# Mutating a nanobody against a cyanobacterial aspartic protease

The target was a clan AA aspartic protease from Cyanophyceae, or possibly one domain of that protein. The site lay mainly on its strands, together with a neighboring loop carrying a phenylalanine and a glutamate. The binder was a nanobody (VHH) of 118 residues. All structures and binding outcomes here were computed, and none came from an experiment.

Target sequence: MIQGTVVGLQARISLVLRVAGRSDLEVECIVDTGFEGALTLPPAVIDHLDLPYLSEISANLADNTDVIANVYRATILWRGVERNIAVLAMGRRPLIGTALLADYHLSVDFYEGGSVIIDDIL

Starting nanobody: QVQLQESGGGLVQPGGSLRLSCAASGFPFINYEISWVRQAPGEGREWVSSISNGGSITYYADSVKGRFTIARDNVKNTLYLLMDSLKSDDTAVYYCARGILFLPLDSWGQGTQVTVSS

Here is the predicted structure of the unmutated complex.
């Protein structure tokens, strides 16, 4: 079970990143069910963490516009298990997408201080 | 059991086009990111393209950008690769697999041969 809190009607959780040569880091992320990837991080955060660069890729958005995205690798602790994920270098706030939420139940009480719960589907 | 079956390969001249299909069954296709990967004779596997579960994010290797288009039909549980402006270097067996670039891919299909020659 992952727990978080609603702030400004945004569902927020802490994500644990494991970075080689450093202590584990917690990053506050917004849960975005409209984002189909795993994780976005602002480029400045990626530079600060010195995450391994993987590739520059062309991503085609649903409106048929193309964007160029730099992709990095992150190791996270997700539901107590290490996972390697692709991280897109974009945006101003970290986002968690449906690639991480797949096969889990998301519960959100949308009021200030409301609970965010990510747990197994029963 | 997860099944992925590629089709649509063949022999084509340089500059030609092909459309590959990958029929998926045995798993909830709409929940998975899917990739195309290719393997030329005597070489390792090369990632080609990936698509997010809903299709809103598509990814392409530099070698195919602007020439290939990945798409999915989540009603028919089918993945597609539209290949335009084919070159001899595109000659390979093309596979579909569950997963996205730079992570372990699983549940590979049998592959379909694409041959680009004069």
């Amino acid at each position: 079970m992952i727990q978080g809190t609603v702030v400004g009607l945004q569902a927020r959780i802490s994500l644990v990143l494991r970075v080689a040569g450093r202590s584990d880091l917690e990053v506050e992320c917004i849960v975005d069910t409209g984002f189909e990837g795993a994780l976005t991080l602002p480029p400045a955060v990626i530079d600060h963490l010195d995450l391994p660069y993987l590739s520059e890729i062309s991503a085609n958005l649903a409106d048929n516009t193309d964007v160029i995205a730099n992709v990095y690798r992150a190791t996270i602790l997700w539901r107590g298990v290490e996972r390697n994920i692709a991280v897109l270098a974009m945006g101003r706030r970290p986002l968690i997408g449906t690639a991480l939420l797949a096969d889990y139940h998301l519960s959100v009480d949308f009021y200030e201080g409301g609970s965010v719960i990510i747990d197994d589907i029963l | 059991q997860v099944q992925l079956q590629e089709s649509g390969g063949g022999l084509v001249q340089p500059g030609g086009s092909l459309r590959l299909s990958c029929a998926a069954s045995g798993f909830p296709f709409i929940n998975y990111e899917i990739s195309w990967v290719r393997q030329a004779p005597g070489e390792g596997r090369e990632w080609v393209s990936s698509i997010s579960n809903g299709g809103s994010i598509t990814y392409y290797a530099d070698s195919v950008k602007g020439r290939f288009t990945i798409a999915r039909d989540n009603v028919k549980n089918t993945l597609y690769l539209l290949m335009d402006s084919l070159k001899s270097d595109d000659t390979a067996v093309y596979y579909c697999a569950r997963g996205i670039l730079f992570l372990p891919l699983d549940s590979w299909g049998q592959g379909t041969q694409v041959t680009v020659s004069s």

Residues are numbered sequentially along each chain, not by an antibody scheme. In the starting model, the binder's CDR2 loop surrounded target Glu36, hydrogen bonding to it through the side chains of Ser52 and Ser56 and the backbone of Gly54, Gly55 and Ser56. Further along, binder Tyr59 lay against target Ile57. In CDR3, Phe102 met target Leu54 and Ser55, while Leu103 met target Asn84 and Ile85.

Each trial was made on the best design so far, called the working design, and compared with it.

## CDR2 around target Glu36

Trial 1 put arginine in place of both Asn53 and Ser56 of the binder. Asn53 had only grazed target Glu36 and Thr98, whereas Ser56 had hydrogen bonded to Glu36 and, backbone to backbone, to target Ala62. The variant was predicted to bind worse and was dropped. It could not be placed reliably on the target, so its contacts were unknown, and this trial alone could not divide the loss between the mutations.

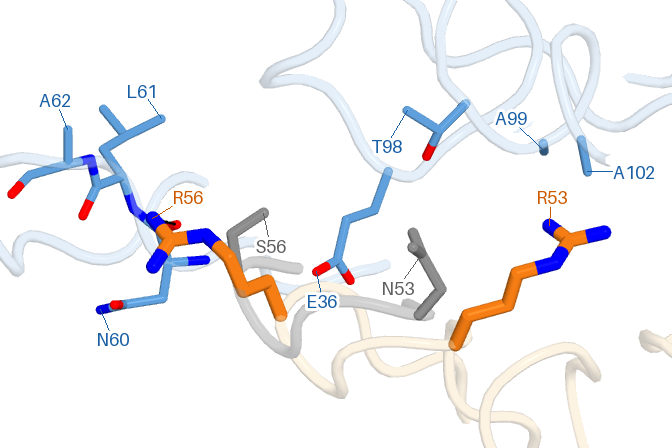
Arginine in place of binder Asn53 and Ser56, with old side chains gray, new ones orange and target residues, including Glu36, Ala62 and Thr98, blue. Only one of the repeated predictions is pictured each time, with dashes for its possible hydrogen bonds; the text counts only contacts that most of the models share.

Trial 2 tested arginine in place of binder Ser56 alone, removing the hydroxyl that had bonded to target Glu36. Predicted binding was again weaker, and the starting sequence remained the working design. No dependable binding geometry emerged. Arginine can pair with glutamate, but this turn probably needed a short hydrogen bond donor close to the backbone more than a positive charge on a long side chain.

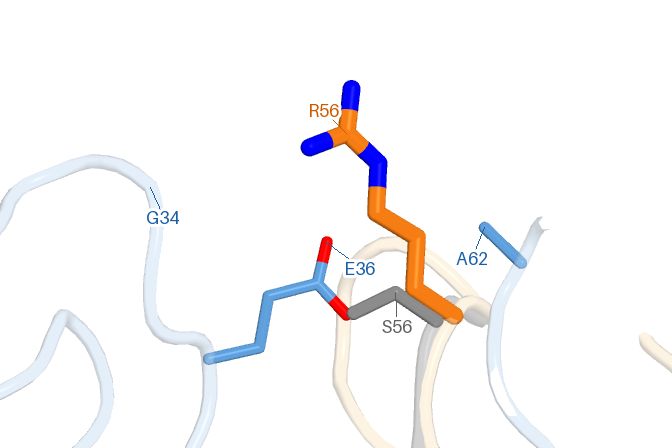
Arginine in place of binder Ser56, overlaid on the earlier pose beside target Gly34, Glu36 and Ala62.

## The CDR2 turn and the CDR3 contact

Trial 3 combined leucine in place of binder Ile57 with phenylalanine in place of binder Leu103. The isoleucine had rested on target Phe35 and Glu36, and Leu103 on target Asn84 and Ile85. The calculation favored the pair, and both entered the working design.

Leu57 kept the contact with target Glu36 and, while leaving Phe35, reached target Ile57, Ala59 and Leu88. Phe103 had the same partners as its predecessor. Moving the side chain's branch outward may have let Leu57 settle onto that hydrophobic patch, though neither mutation was tested alone.

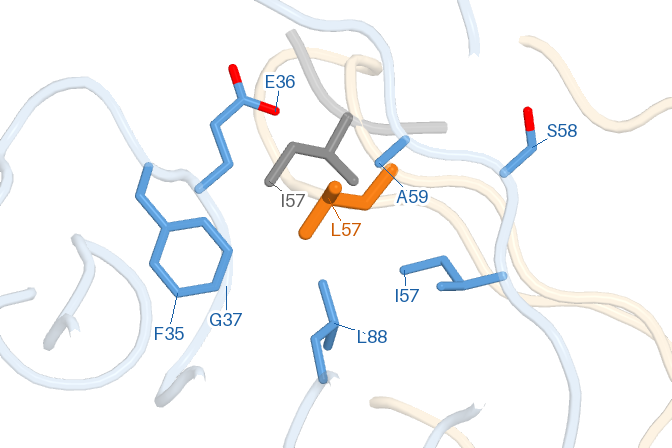
Leucine in place of binder Ile57, among target Phe35, Glu36, Ile57, Ala59 and Leu88.

Trial 4 introduced leucine in place of binder Gly55, whose backbone had hydrogen bonded to target Glu36. This was expected to hurt greatly and was not kept. The model gave no trustworthy arrangement of the complex. Glycine permits backbone angles that strain other residues, so leucine may have distorted the turn holding the glutamate.

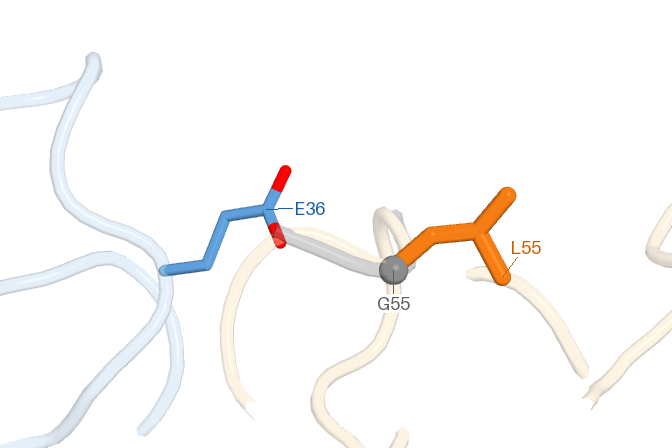
Leucine in place of binder Gly55, next to target Glu36.

Trial 5 put methionine in place of binder Phe103, which had lain against target Asn84 and Ile85. Predicted binding was essentially unchanged, and the working design retained phenylalanine. Met103 only brushed target Arg83 and Asn84, but binder Phe102 picked up contacts with Asn84 and Ile85. The neighboring ring may therefore have made up for the lost packing.

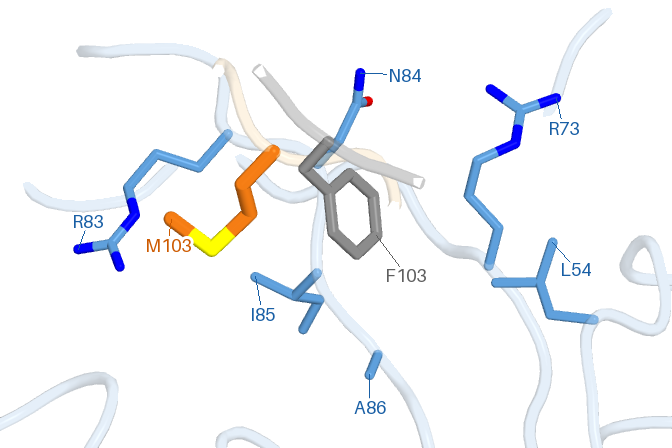
Methionine in place of binder Phe103, near target Arg83, Asn84 and Ile85.

Trial 6 paired asparagine in place of binder Gly54 with methionine in place of binder Phe103. The glycine backbone had bonded to target Glu36, and the ring had covered target Asn84 and Ile85. The variant was predicted to bind far worse and was discarded, with no credible docked structure to inspect. Since methionine alone had been neutral, Asn54 was the likelier cause, perhaps because this position in the turn also needed glycine's flexibility.

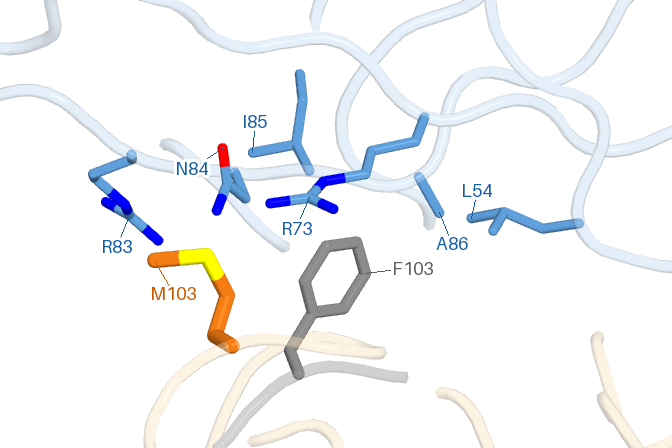
Methionine in place of binder Phe103 in trial 6, with target Leu54, Arg73, Asn84 and Ile85.

Trial 7 brought tyrosine in place of binder Ser52 and arginine in place of binder Asn53. Ser52 had sat against target Glu36 and hydrogen bonded to it, while Asn53 had lightly touched Glu36 and Thr98. The calculation strongly disfavored the combination, leaving the working design as it was. The new contacts could not be established. A tyrosine ring could have crowded the glutamate out of the loop, but its effect was not separated from that of the arginine.

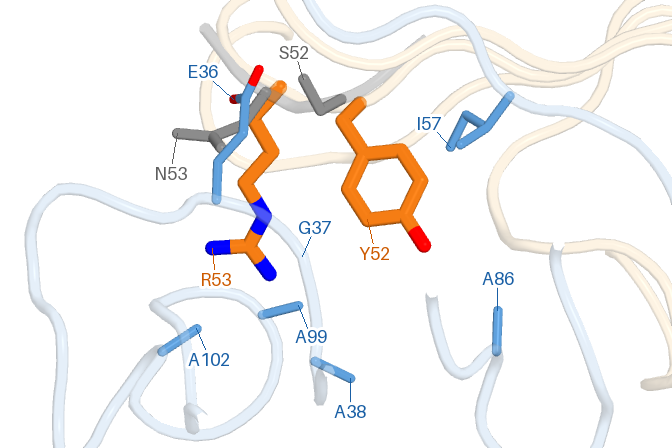
Tyrosine in place of binder Ser52 and arginine in place of Asn53, near target Glu36, Gly37 and Ala99.

## Along the target strand

Trial 8 placed phenylalanine in place of binder Tyr59, which had leaned on target Ile57 and Val71. Removing the hydroxyl was expected to hurt, so tyrosine stayed. The new ring still met both residues, but binder Leu57 lost contact with target Glu36 and Ile57, and binder Lys65 with target Glu56. The hydroxyl may have helped seat this stretch of the binder, although no hydrogen bond was identified to explain how.

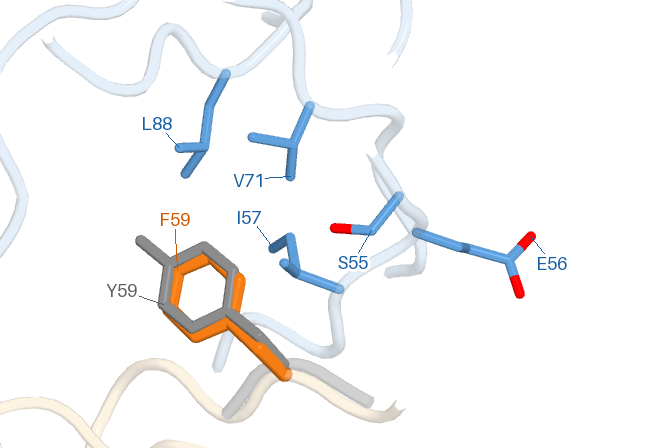
Phenylalanine in place of binder Tyr59, beside target Glu56, Ile57, Val71 and Leu88.

Trial 9 tested lysine in place of binder Thr58. Its backbone had paired with target Asn60 in the starting model and with target Ser58 in the working design. Predicted binding was stronger, and Lys58 was carried forward. It made the same backbone hydrogen bond to Ser58, so the contacts did not explain the gain. One possibility was a longer-range attraction between lysine and this generally acidic target.

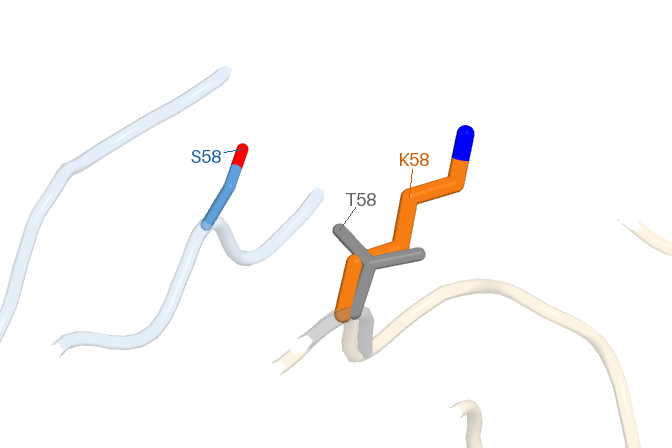
Lysine in place of binder Thr58, opposite target Ser58.

## CDR2 at the glutamate and the adjoining patch

Trial 10 put glutamine in place of binder Ser52, a close neighbor and hydrogen bond partner of target Glu36. The variant was predicted to bind much worse and was set aside. Its position on the target was unresolved. Glutamine can donate hydrogen bonds, as can the tyrosine tried earlier, which suggested that serine's small size mattered along with its polarity.

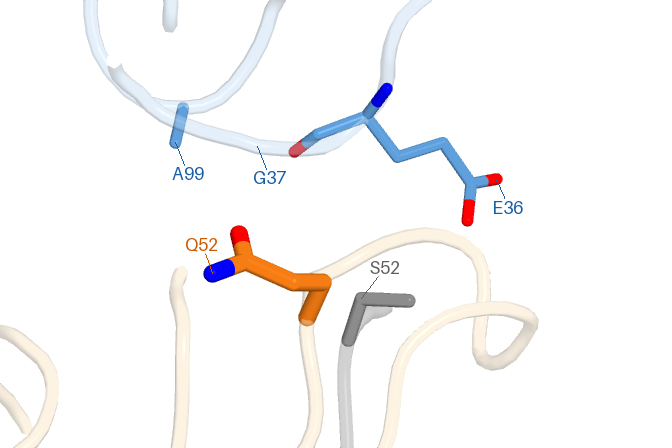
Glutamine in place of binder Ser52, with target Glu36, Gly37 and Ala99.

Trial 11 introduced aspartate in place of binder Asn53, which had made only glancing contact with target Glu36 and Thr98. Predicted binding was far weaker, and asparagine was retained. No reliable complex was obtained. Because aspartate is nearly the same shape as asparagine, repulsion from Glu36 was a plausible cause. Even a residue with little direct contact can matter through its charge.

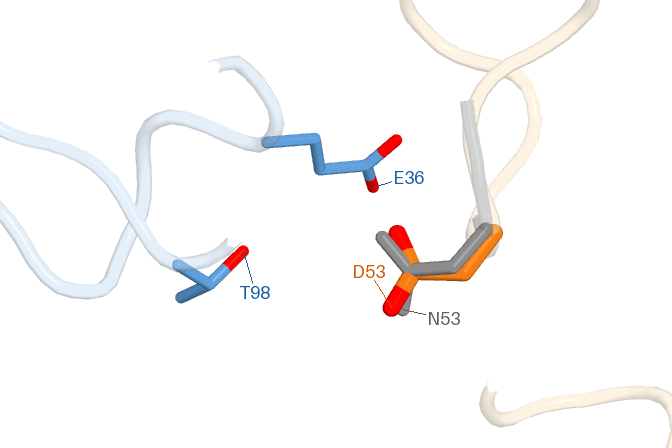
Aspartate in place of binder Asn53, near target Glu36 and Thr98.

Trial 12 tried histidine in place of binder Leu57, which had nestled among target Glu36, Ile57, Ala59 and Leu88. The mutation was heavily disfavored by the calculation and was not adopted. With the binding geometry uncertain, the reason could only be inferred: a flat, polar ring probably fitted this largely aliphatic patch poorly.

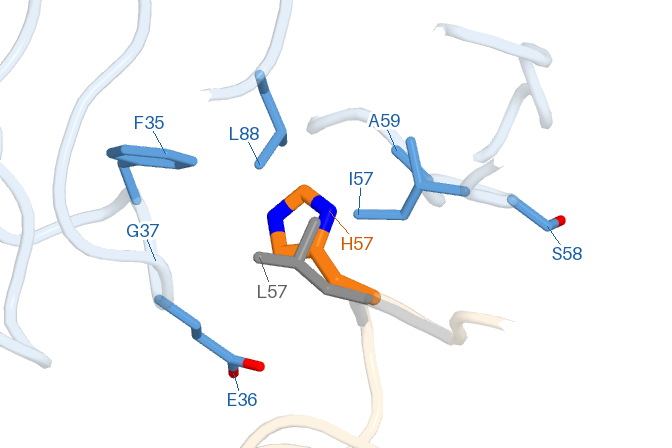
Histidine in place of binder Leu57, overlaid on the earlier pose among target Glu36, Ile57, Ala59 and Leu88.

Trial 13 combined arginine in place of binder Gly54 with aspartate in place of binder Lys58. Both old residues had made backbone hydrogen bonds, to target Glu36 and Ser58 respectively. Together the mutations were expected to hurt severely, and neither was kept. The model did not settle on a convincing complex. Arginine might have disrupted the glycine turn, and aspartate might have been repelled by the acidic target, but their shares were unknown.

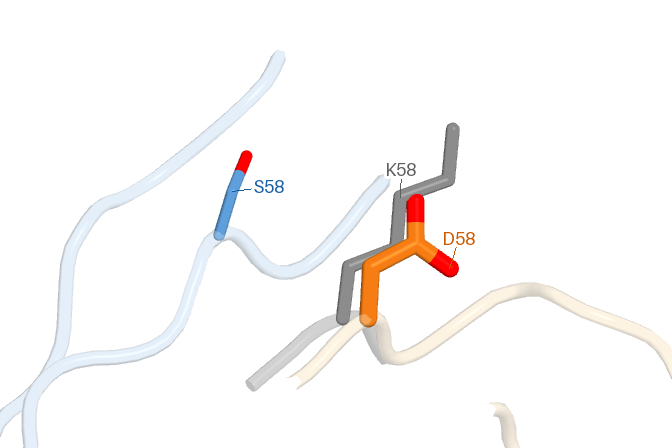
Aspartate in place of binder Lys58, opposite target Ser58.

Trial 14 put glutamate in place of binder Leu57, again changing the side chain that had met target Glu36, Ile57, Ala59 and Leu88. The variant was predicted to bind far worse, so leucine remained. Its contacts could not be assigned with confidence. In the earlier arrangement, a carboxylate here would probably have lost contact with water while approaching the like charge of Glu36. As with histidine, the result pointed to a need for a nonpolar side chain.

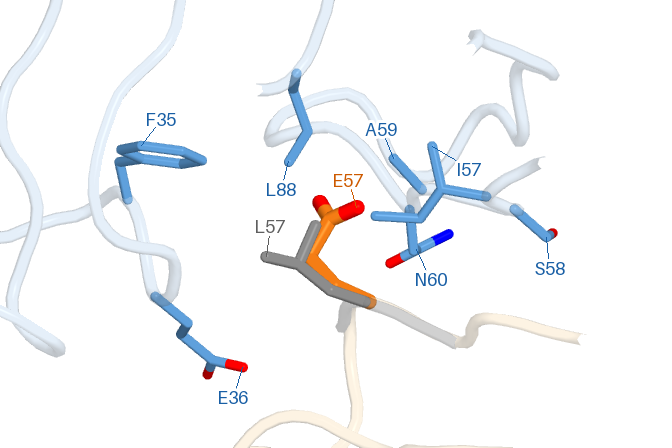
Glutamate in place of binder Leu57, superimposed on the earlier pose with target Phe35, Glu36, Ile57, Ala59 and Leu88.

## The surface around target Val71 and Leu54

Trial 15 tested lysine in place of binder Tyr59, whose ring had rested on target Ile57 and Val71. Predicted binding was much weaker, and the working design was unchanged. The variant had no well-defined placement. A flexible, charged chain was probably a poor substitute for a broad ring on these hydrophobic residues. The milder loss with phenylalanine suggested that both ring and hydroxyl contributed.

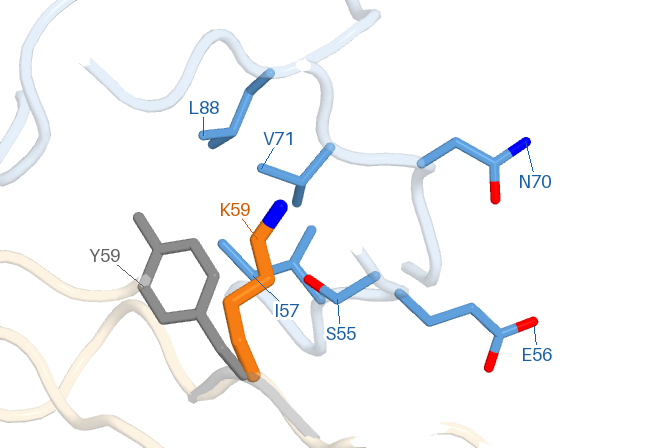
Lysine in place of binder Tyr59, overlaid on the earlier pose near target Ile57, Val71 and Leu88.

Trial 16 introduced phenylalanine in place of binder Leu101, a CDR3 residue that had touched target Leu54. The variant was predicted to bind far better and became the working design. Phe101 kept that contact and extended to target Ser55, Val71 and Ala86, while binder Leu57 gained contact with target Phe35. The larger ring probably covered a mostly nonpolar surface that leucine had been too small to span.

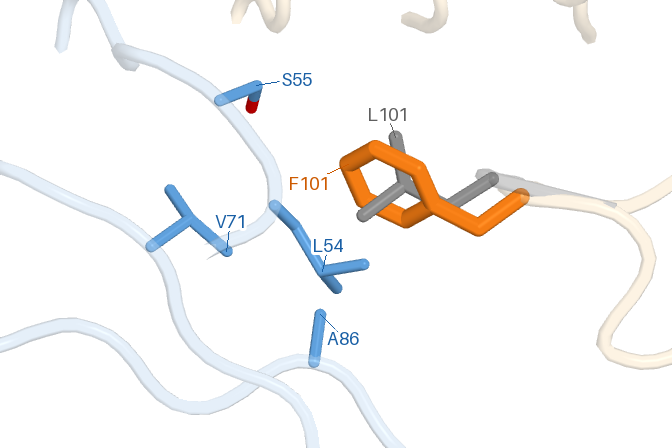
Phenylalanine in place of binder Leu101, with target Leu54, Ser55, Val71 and Ala86.

## The whole interface

The best design came from trial 16 and was predicted to bind far better than the starting nanobody. It carried leucine in place of Ile57, lysine in place of Thr58, and phenylalanine in place of both Leu101 and Leu103.

Final nanobody: QVQLQESGGGLVQPGGSLRLSCAASGFPFINYEISWVRQAPGEGREWVSSISNGGSLKYYADSVKGRFTIARDNVKNTLYLLMDSLKSDDTAVYYCARGIFFFPLDSWGQGTQVTVSS

Its interface was modelled with confidence. CDR2 still enclosed target Glu36, and the backbones of binder Ser56 and Lys58 paired with target Asn60 and Ser58. Binder Phe103 lay against target Leu54, Arg73, Asn84 and Ile85. The binder's framework also took part: Trp47 touched target Ser55, Asp62 hydrogen bonded to target Tyr53, and Lys65 formed a salt bridge with target Glu56. None of those framework positions was mutated.

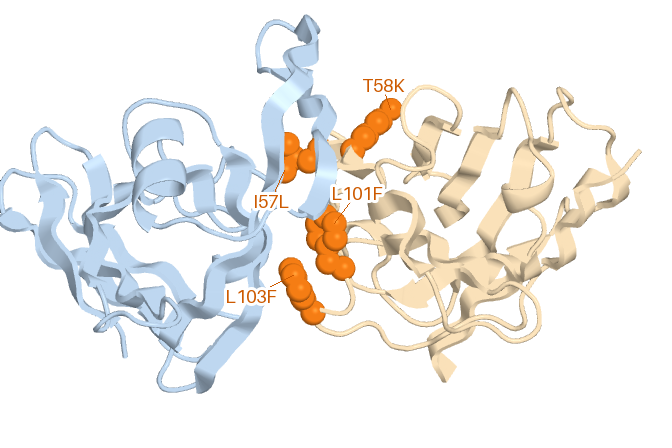
The final complex, with the target pale blue, the binder pale orange and the side chains that differ from the start as orange spheres.

Against this target, the predictions favored a compact polar cradle for Glu36, made from binder Ser52, Gly54, Gly55 and Ser56, with neutral Asn53 alongside. Next to it they favored leucine at binder position 57 and tyrosine at 59 to cover the hydrophobic strand residues, with lysine preferred to threonine between them. In CDR3, phenylalanine at 101 gave the clearest predicted gain, while 103 accepted phenylalanine or methionine about equally. The calculations argued against larger side chains in the cradle, negative charge near target Glu36, polar residues at binder position 57, and loss of either the ring or the hydroxyl of binder Tyr59.